Substitutions in a minibinder against the VapC endonuclease

Target, the tRNA(fMet)-specific endonuclease VapC from Betaproteobacteria: MKVNRVYLDACIVIYYVQQHPRYVDGITRAMLPAKSPKPQLVVSDLTRLECRVFPMRRHDDRLLAEYDAFFTLPAVRHMLMDTAVFDLATRLRAQHNLKTPDALHLAAAIHAGCQEFWTNDDRLAQAAAGHITLVSFDETQ

Starting minibinder: NPPTREELERMLAEAKDEYAQTDAILQKLVGAGNDGRMARIARLHLPKIASDIRDYKERLARL

Predicted complex (target, then binder):
Amino acid sequence: MKVNRVYLDACIVIYYVQQHPRYVDGITRAMLPAKSPKPQLVVSDLTRLECRVFPMRRHDDRLLAEYDAFFTLPAVRHMLMDTAVFDLATRLRAQHNLKTPDALHLAAAIHAGCQEFWTNDDRLAQAAAGHITLVSFDETQ
Amino acid sequence: NPPTREELERMLAEAKDEYAQTDAILQKLVGAGNDGRMARIARLHLPKIASDIRDYKERLARL
Repeated sequence: MKVNRVYLDACIVIYYVQQHPRYVDGITRAMLPAKSPKPQLVVSDLTRLECRVFPMRRHDDRLLAEYDAFFTLPAVRHMLMDTAVFDLATRLRAQHNLKTPDALHLAAAIHAGCQEFWTNDDRLAQAAAGHITLVSFDETQ
Repeated sequence: NPPTREELERMLAEAKDEYAQTDAILQKLVGAGNDGRMARIARLHLPKIASDIRDYKERLARL
């Protein structure tokens, strides 16, 4: 039995923590599956940065505390973005014309050995092909 | 490949620790008067962790 390792981009974390009415049920079912062990949730400091910019700008201390609680859940593992991650991100950006944050997220997920990358952004589809499975929660179903 | 006894024992120990830490986060949120969205999320995670603990114990018993 292998525990599935999944990388979360910021939009997924935002939808989950804020309980977005369109997306939260699908994300919850994926995080807390009824019939299998729950996945290991992987984030990076970039994920944390992207989640905290808007609430920090608006001085929303309650929402900042909610993100802090999420990022301290033991279910949430933090991936270090070291030189190897930046080198892979450089190659991905050169090959696929990705913006730097997108390349860093994808490189971190690949380097961490994640099987899935959770995002509602299809810009990564070509770059992810052959490396990691994209999982989207933005379909009408 | 199914997990070994050693792998299951490690997974069980980690899940028990995860349950305790998640429960501590919930109690801290509630104790601070923050019984909102993250407290709801922690309450959803606890039964799932407990279910995984039960599954690991059952698998160990069958080895």

The binder lays two helices across a mostly helical face of VapC. On the target, Ala69, Phe70, Leu73 and Pro74 form a nonpolar patch, with Tyr16, Gln19 and Glu66 nearby and a loop from Leu32 to Lys38 at one side. All structures and binding outcomes here are predictions, with no affinity measurements behind them. Each mutant is compared with the working design, meaning the best one so far.

Mutant 1. R40M replaces a helix 2 arginine that hydrogen bonds to target Gln19. It ranks about the same. Methionine rests against Gln19 instead, so the hydrogen bond seems dispensable.

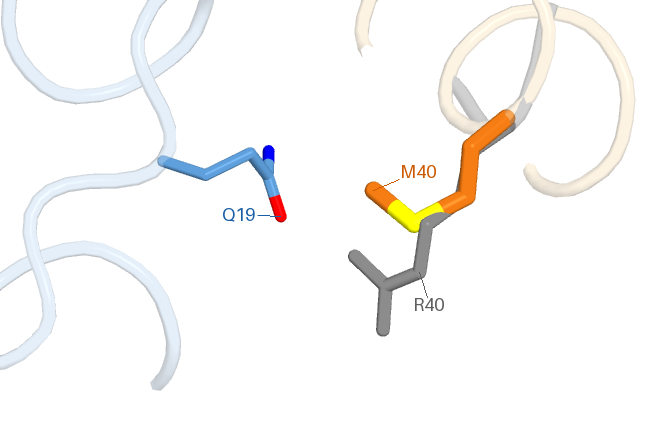
R40M beside Gln19, with the old side chain in gray, the new one in orange and the target in blue. Only one of the repeated predictions is pictured each time, with dashes for its possible hydrogen bonds; only those that persist from model to model count as bonds in the text.

Mutant 2. T22S changes a helix 1 threonine that grazes target Leu73 and Pro74. It comes with K48E in helix 2, where the lysine lies against target Leu32, Pro33 and Lys38 and hydrogen bonds to the backbone of Pro33 and Ser36. The pair ranks far worse, and no reliable binding mode emerges. Glutamate cannot donate hydrogen bonds to backbone carbonyls and is a likely cause, though serine also gives up a methyl group beside the nonpolar patch.

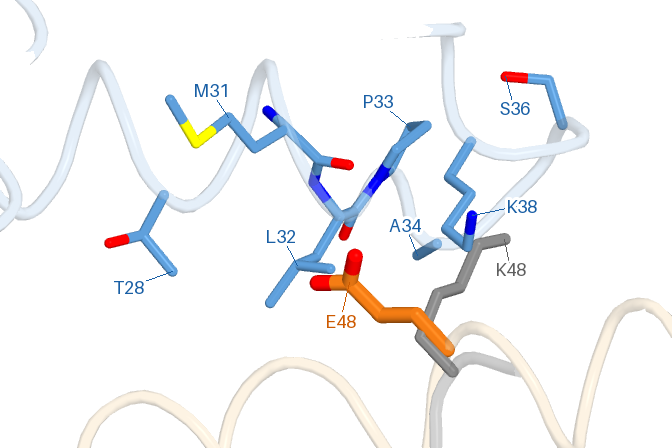
K48E laid onto the earlier design's pose, near target Leu32, Pro33, Ser36 and Lys38.

Mutant 3. P3L alters a proline in the binder's N-terminal loop that sits against target Met1. The ranking holds steady. Leucine only brushes Met1, and binder Tyr56 and Arg59 lose touch with it, which suggests that this terminal contact contributes little.

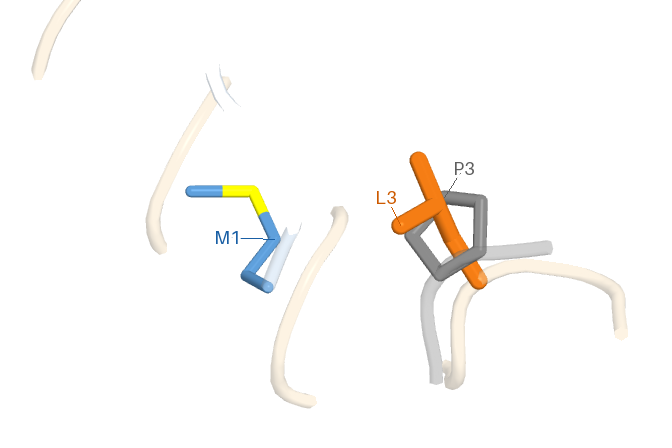
P3L next to target Met1.

Mutant 4. R40Q and R59K swap two helix 2 arginines, the first bonded to target Gln19 and the second lying against Met1. Again the mutant ranks about level. Gln40 hardly reaches Gln19, while Lys59 keeps the Met1 contact. Neither position appears to need arginine.

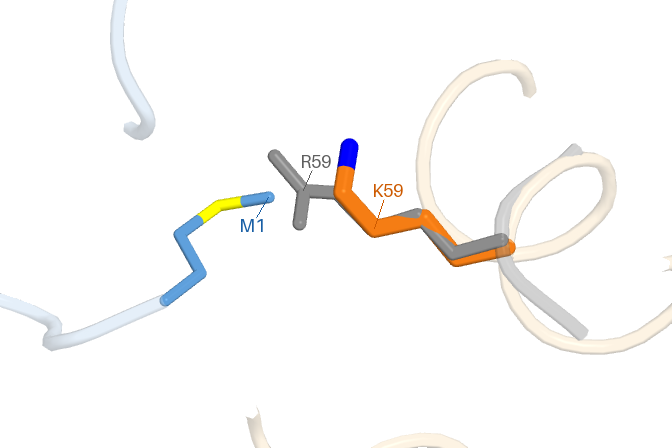
R59K beside target Met1.

Mutant 5. N1D changes the binder's first residue, whose backbone hydrogen bonds to that of target Met1, and L44Y changes a helix 2 leucine that skims target Thr28 and Leu32. This one ranks far worse. Asp1 now only grazes Met1, Tyr44 makes faint contact with Gln19 and Leu32, and binder Ile49 and Asp52 both lose target Lys38. The bulky ring may disturb how helix 2 sits, but the two substitutions cannot be separated.

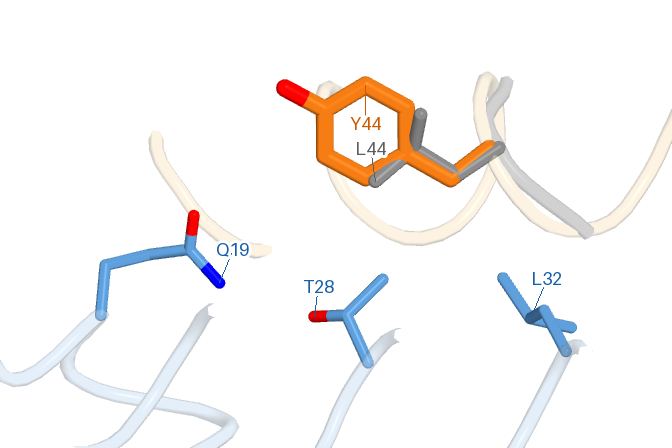
L44Y near target Gln19, Thr28 and Leu32.

Mutant 6. P3A shortens the proline touching target Met1, and Q21K replaces a helix 1 glutamine resting on target Pro74. There is no real change in rank. Both contacts survive, presumably because lysine's carbon chain can lean on a proline ring much as glutamine's does.

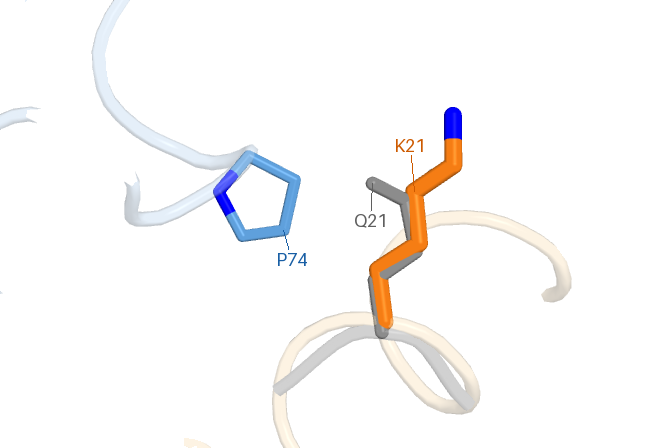
Q21K against target Pro74.

Mutant 7. E18L removes a helix 1 glutamate that forms a salt bridge with target Lys38 and touches Pro74 and Ala75. Alongside it, I41A trims a helix 2 isoleucine nestled against target Tyr16 and Gln19. Together they rank far worse, leaving the binder without a trustworthy placement. Losing the charge pair, opening a gap beside Tyr16, or both could be responsible.

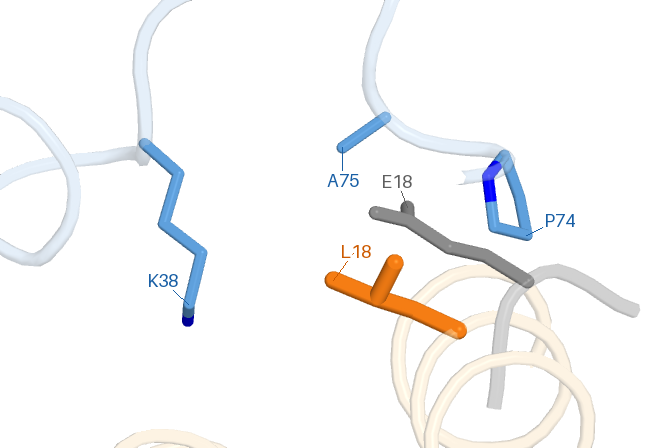
E18L with target Lys38, Pro74 and Ala75.

Mutant 8. I25P puts proline in helix 1 where isoleucine meets target Leu73, and K48N shortens the lysine that bonds to the backbone of target Pro33 and Ser36. The result ranks far worse, with no dependable complex to inspect. Either could be at fault: proline tends to break a helix, and asparagine is probably too short to reach the loop.

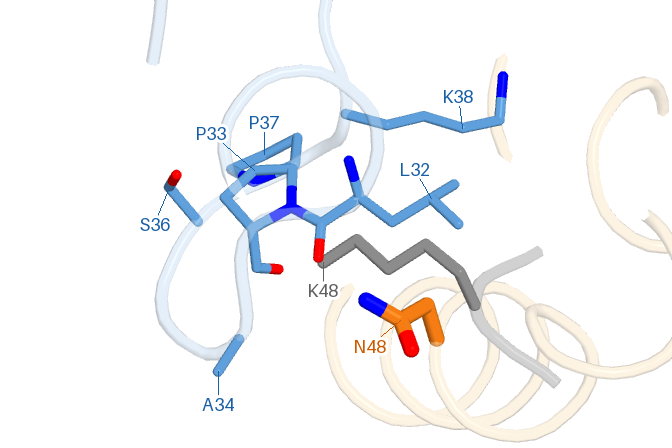
K48N laid onto the earlier design's pose, beside the target loop from Leu32 to Lys38.

Mutant 9. R40T, on its own, replaces the arginine bonded to target Gln19. It ranks neither better nor worse. Threonine makes no lasting contact with the target, good evidence that position 40 carries little of the interface.

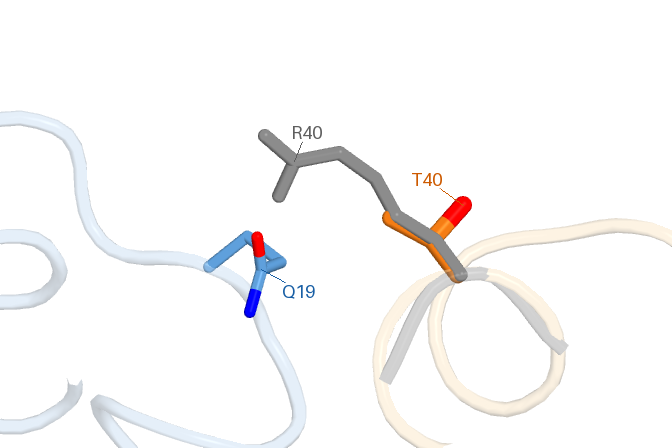
R40T near target Gln19.

Mutant 10. M38W enlarges a helix 2 methionine seated among target Glu66, Ala69, Phe70 and Leu73. Tryptophan ranks far worse, and the prediction settles on no convincing pose. The spot probably suits a slim, flexible, nonpolar chain and lacks room for a rigid double ring.

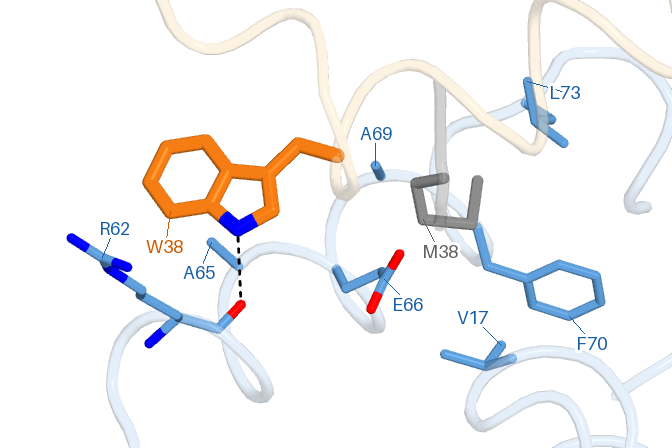
M38W among target Glu66, Ala69, Phe70 and Leu73.

Mutant 11. L44Q and H45W change neighbors in helix 2. The leucine skims target Thr28 and Leu32, while the histidine hydrogen bonds to Tyr16 and touches Leu32. This mutant ranks better and becomes the working design. Gln44 stays peripheral, but Trp45 keeps the Tyr16 bond and spreads across target Met31, Leu32, Lys38, Leu41 and Ala75. A few contacts elsewhere come and go. The likeliest explanation is that the indole fills a roomy, largely nonpolar recess while still offering an NH, although it is never tested without L44Q.

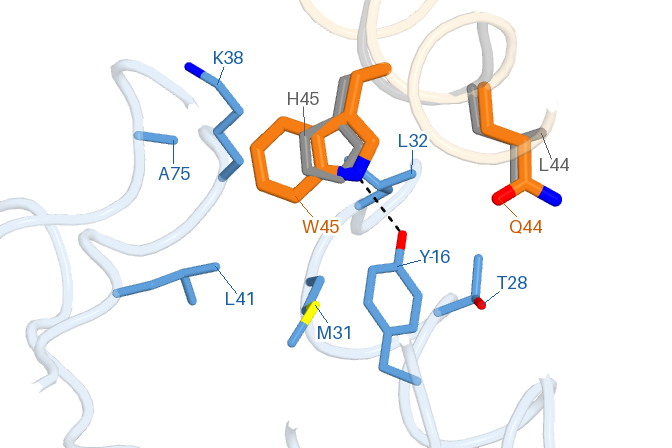
H45W and L44Q with target Tyr16, Thr28, Met31, Leu32, Lys38, Leu41 and Ala75.

Mutant 12. T22V replaces the helix 1 threonine at the edge of target Leu73 and Pro74. It ranks better, so the working design now carries it too. Valine settles against Pro74, binder Trp45 reaches Leu73, and binder Asn34 and Met38 gain contacts with Glu66. Trading a hydroxyl for a methyl preserves the shape and probably matches this nonpolar surface more closely.

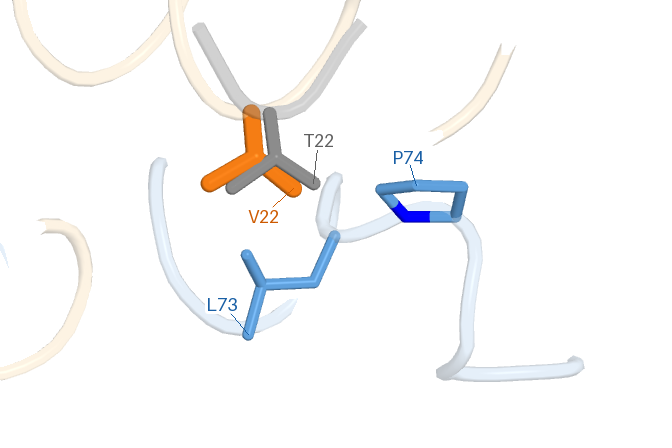
T22V beside target Leu73 and Pro74.

Mutant 13. A32G changes a helix 1 alanine with no persistent target contact, and R40K changes the arginine that by now only brushes target Gln19. The rank stays essentially where it was. Gly32 remains clear of the target and Lys40 is just as marginal as arginine, so the interface has little to gain or lose.

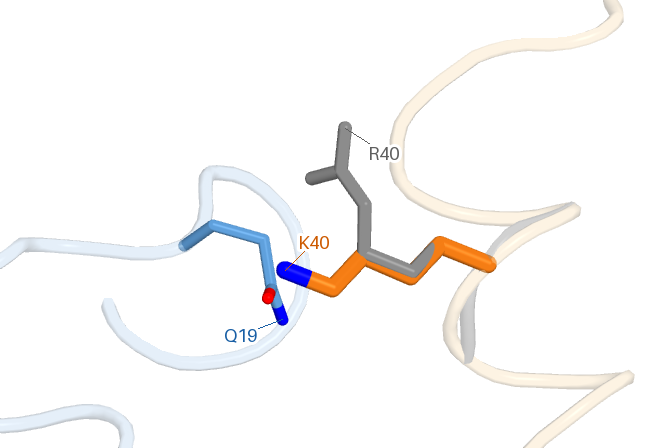
R40K near target Gln19.

Mutant 14. R62A truncates the binder's own Arg62, at the end of helix 2 and out of regular contact with the target. The two designs rank about equally. Alanine makes no contact either, as expected for a position outside the site.

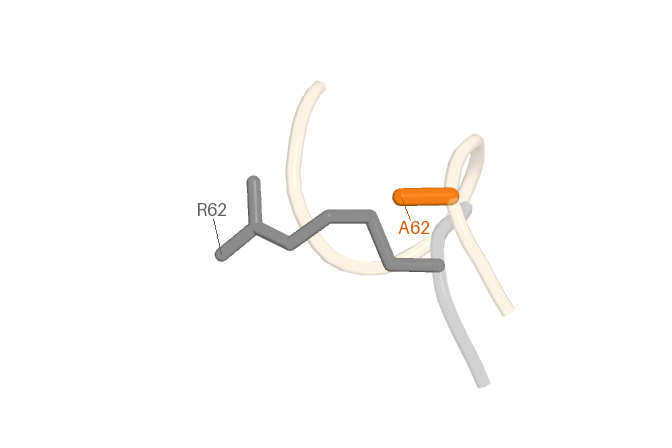
R62A on the binder, with no target residue close enough to draw.

Mutant 15. M38Q replaces the methionine lying among target Glu66, Ala69, Phe70 and Leu73, whose backbone now also hydrogen bonds to Glu66. Glutamine ranks far worse. The binder shifts, leaving Gln38 only skimming target Arg62 and Ala69. Binder Ile25 loses the nonpolar patch, and binder Arg37 ends up near the like charge of target Arg62. Since glutamine is close to methionine in size, its polar amide is the probable problem.

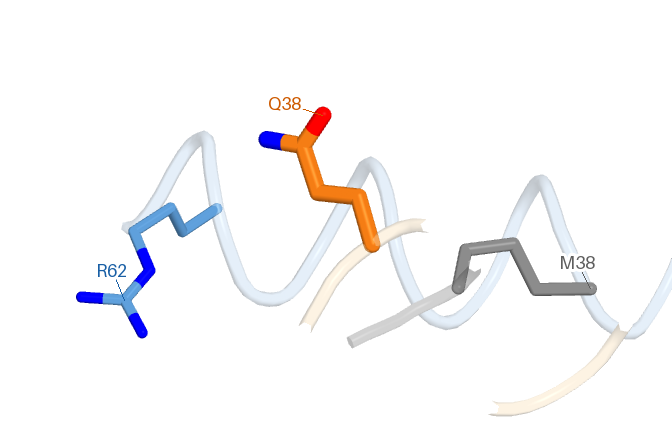
M38Q near target Arg62, with the old binder laid onto the new pose.

Mutant 16. P47A replaces a helix 2 proline that has no steady contact with the target. K48R changes the adjacent lysine, which lies along target Leu32 and Lys38 and bonds to the backbone of Pro33 and Ser36. The combination ranks better and is kept. Ala47 stays off the target, Arg48 has the same partners as lysine, and binder Val22 picks up Leu73. The contacts alone do little to explain the gain. Alanine may regularize the helix, or arginine may hold the loop's carbonyls more effectively.

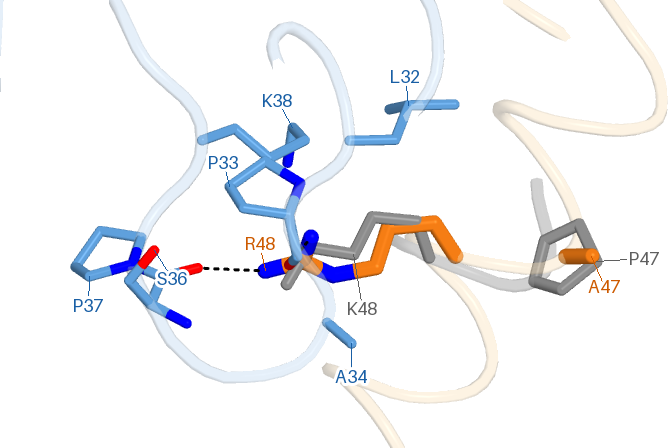
K48R and P47A beside the target loop from Leu32 to Lys38.

Mutant 16 is the best design overall, carrying T22V, L44Q, H45W, P47A and K48R. It ranks far better than the start, and its interface is predicted with confidence.

Final minibinder: NPPTREELERMLAEAKDEYAQVDAILQKLVGAGNDGRMARIARQWLARIASDIRDYKERLARL

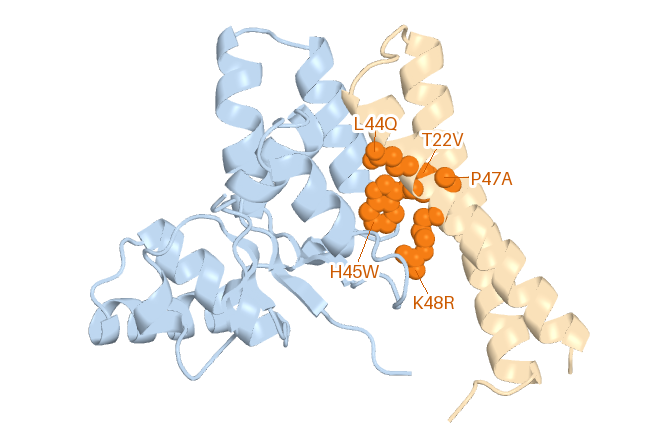
The final complex, with the target in pale blue, the binder in pale orange and the side chains that differ from the start as orange spheres.

The predictions favor a well-fitted nonpolar core on this target. Binder position 38 wants methionine against target Ala69, Phe70 and Leu73, with Val22 and Ile25 covering the adjoining surface and Ile41 against target Tyr16 and Val17. Position 45 appears to suit a large aromatic that can bond to Tyr16 while reaching target Met31 and Leu41. Around that core, the best model has a long, positive hydrogen bond donor at 48 for the backbone of target Pro33 and Ser36, acidic residues at 18 and 52 for target Lys38, and Asn34 bonded to target Arg62. Binder positions 3, 21, 32, 40, 59 and 62 tolerate the changes tried.

The clearest things to avoid are extra bulk or polarity at binder position 38. The predictions also caution against acidic or short residues at 48, proline at 25, tyrosine at 44, and losing Glu18 or Ile41, though each of those warnings comes from a double mutant.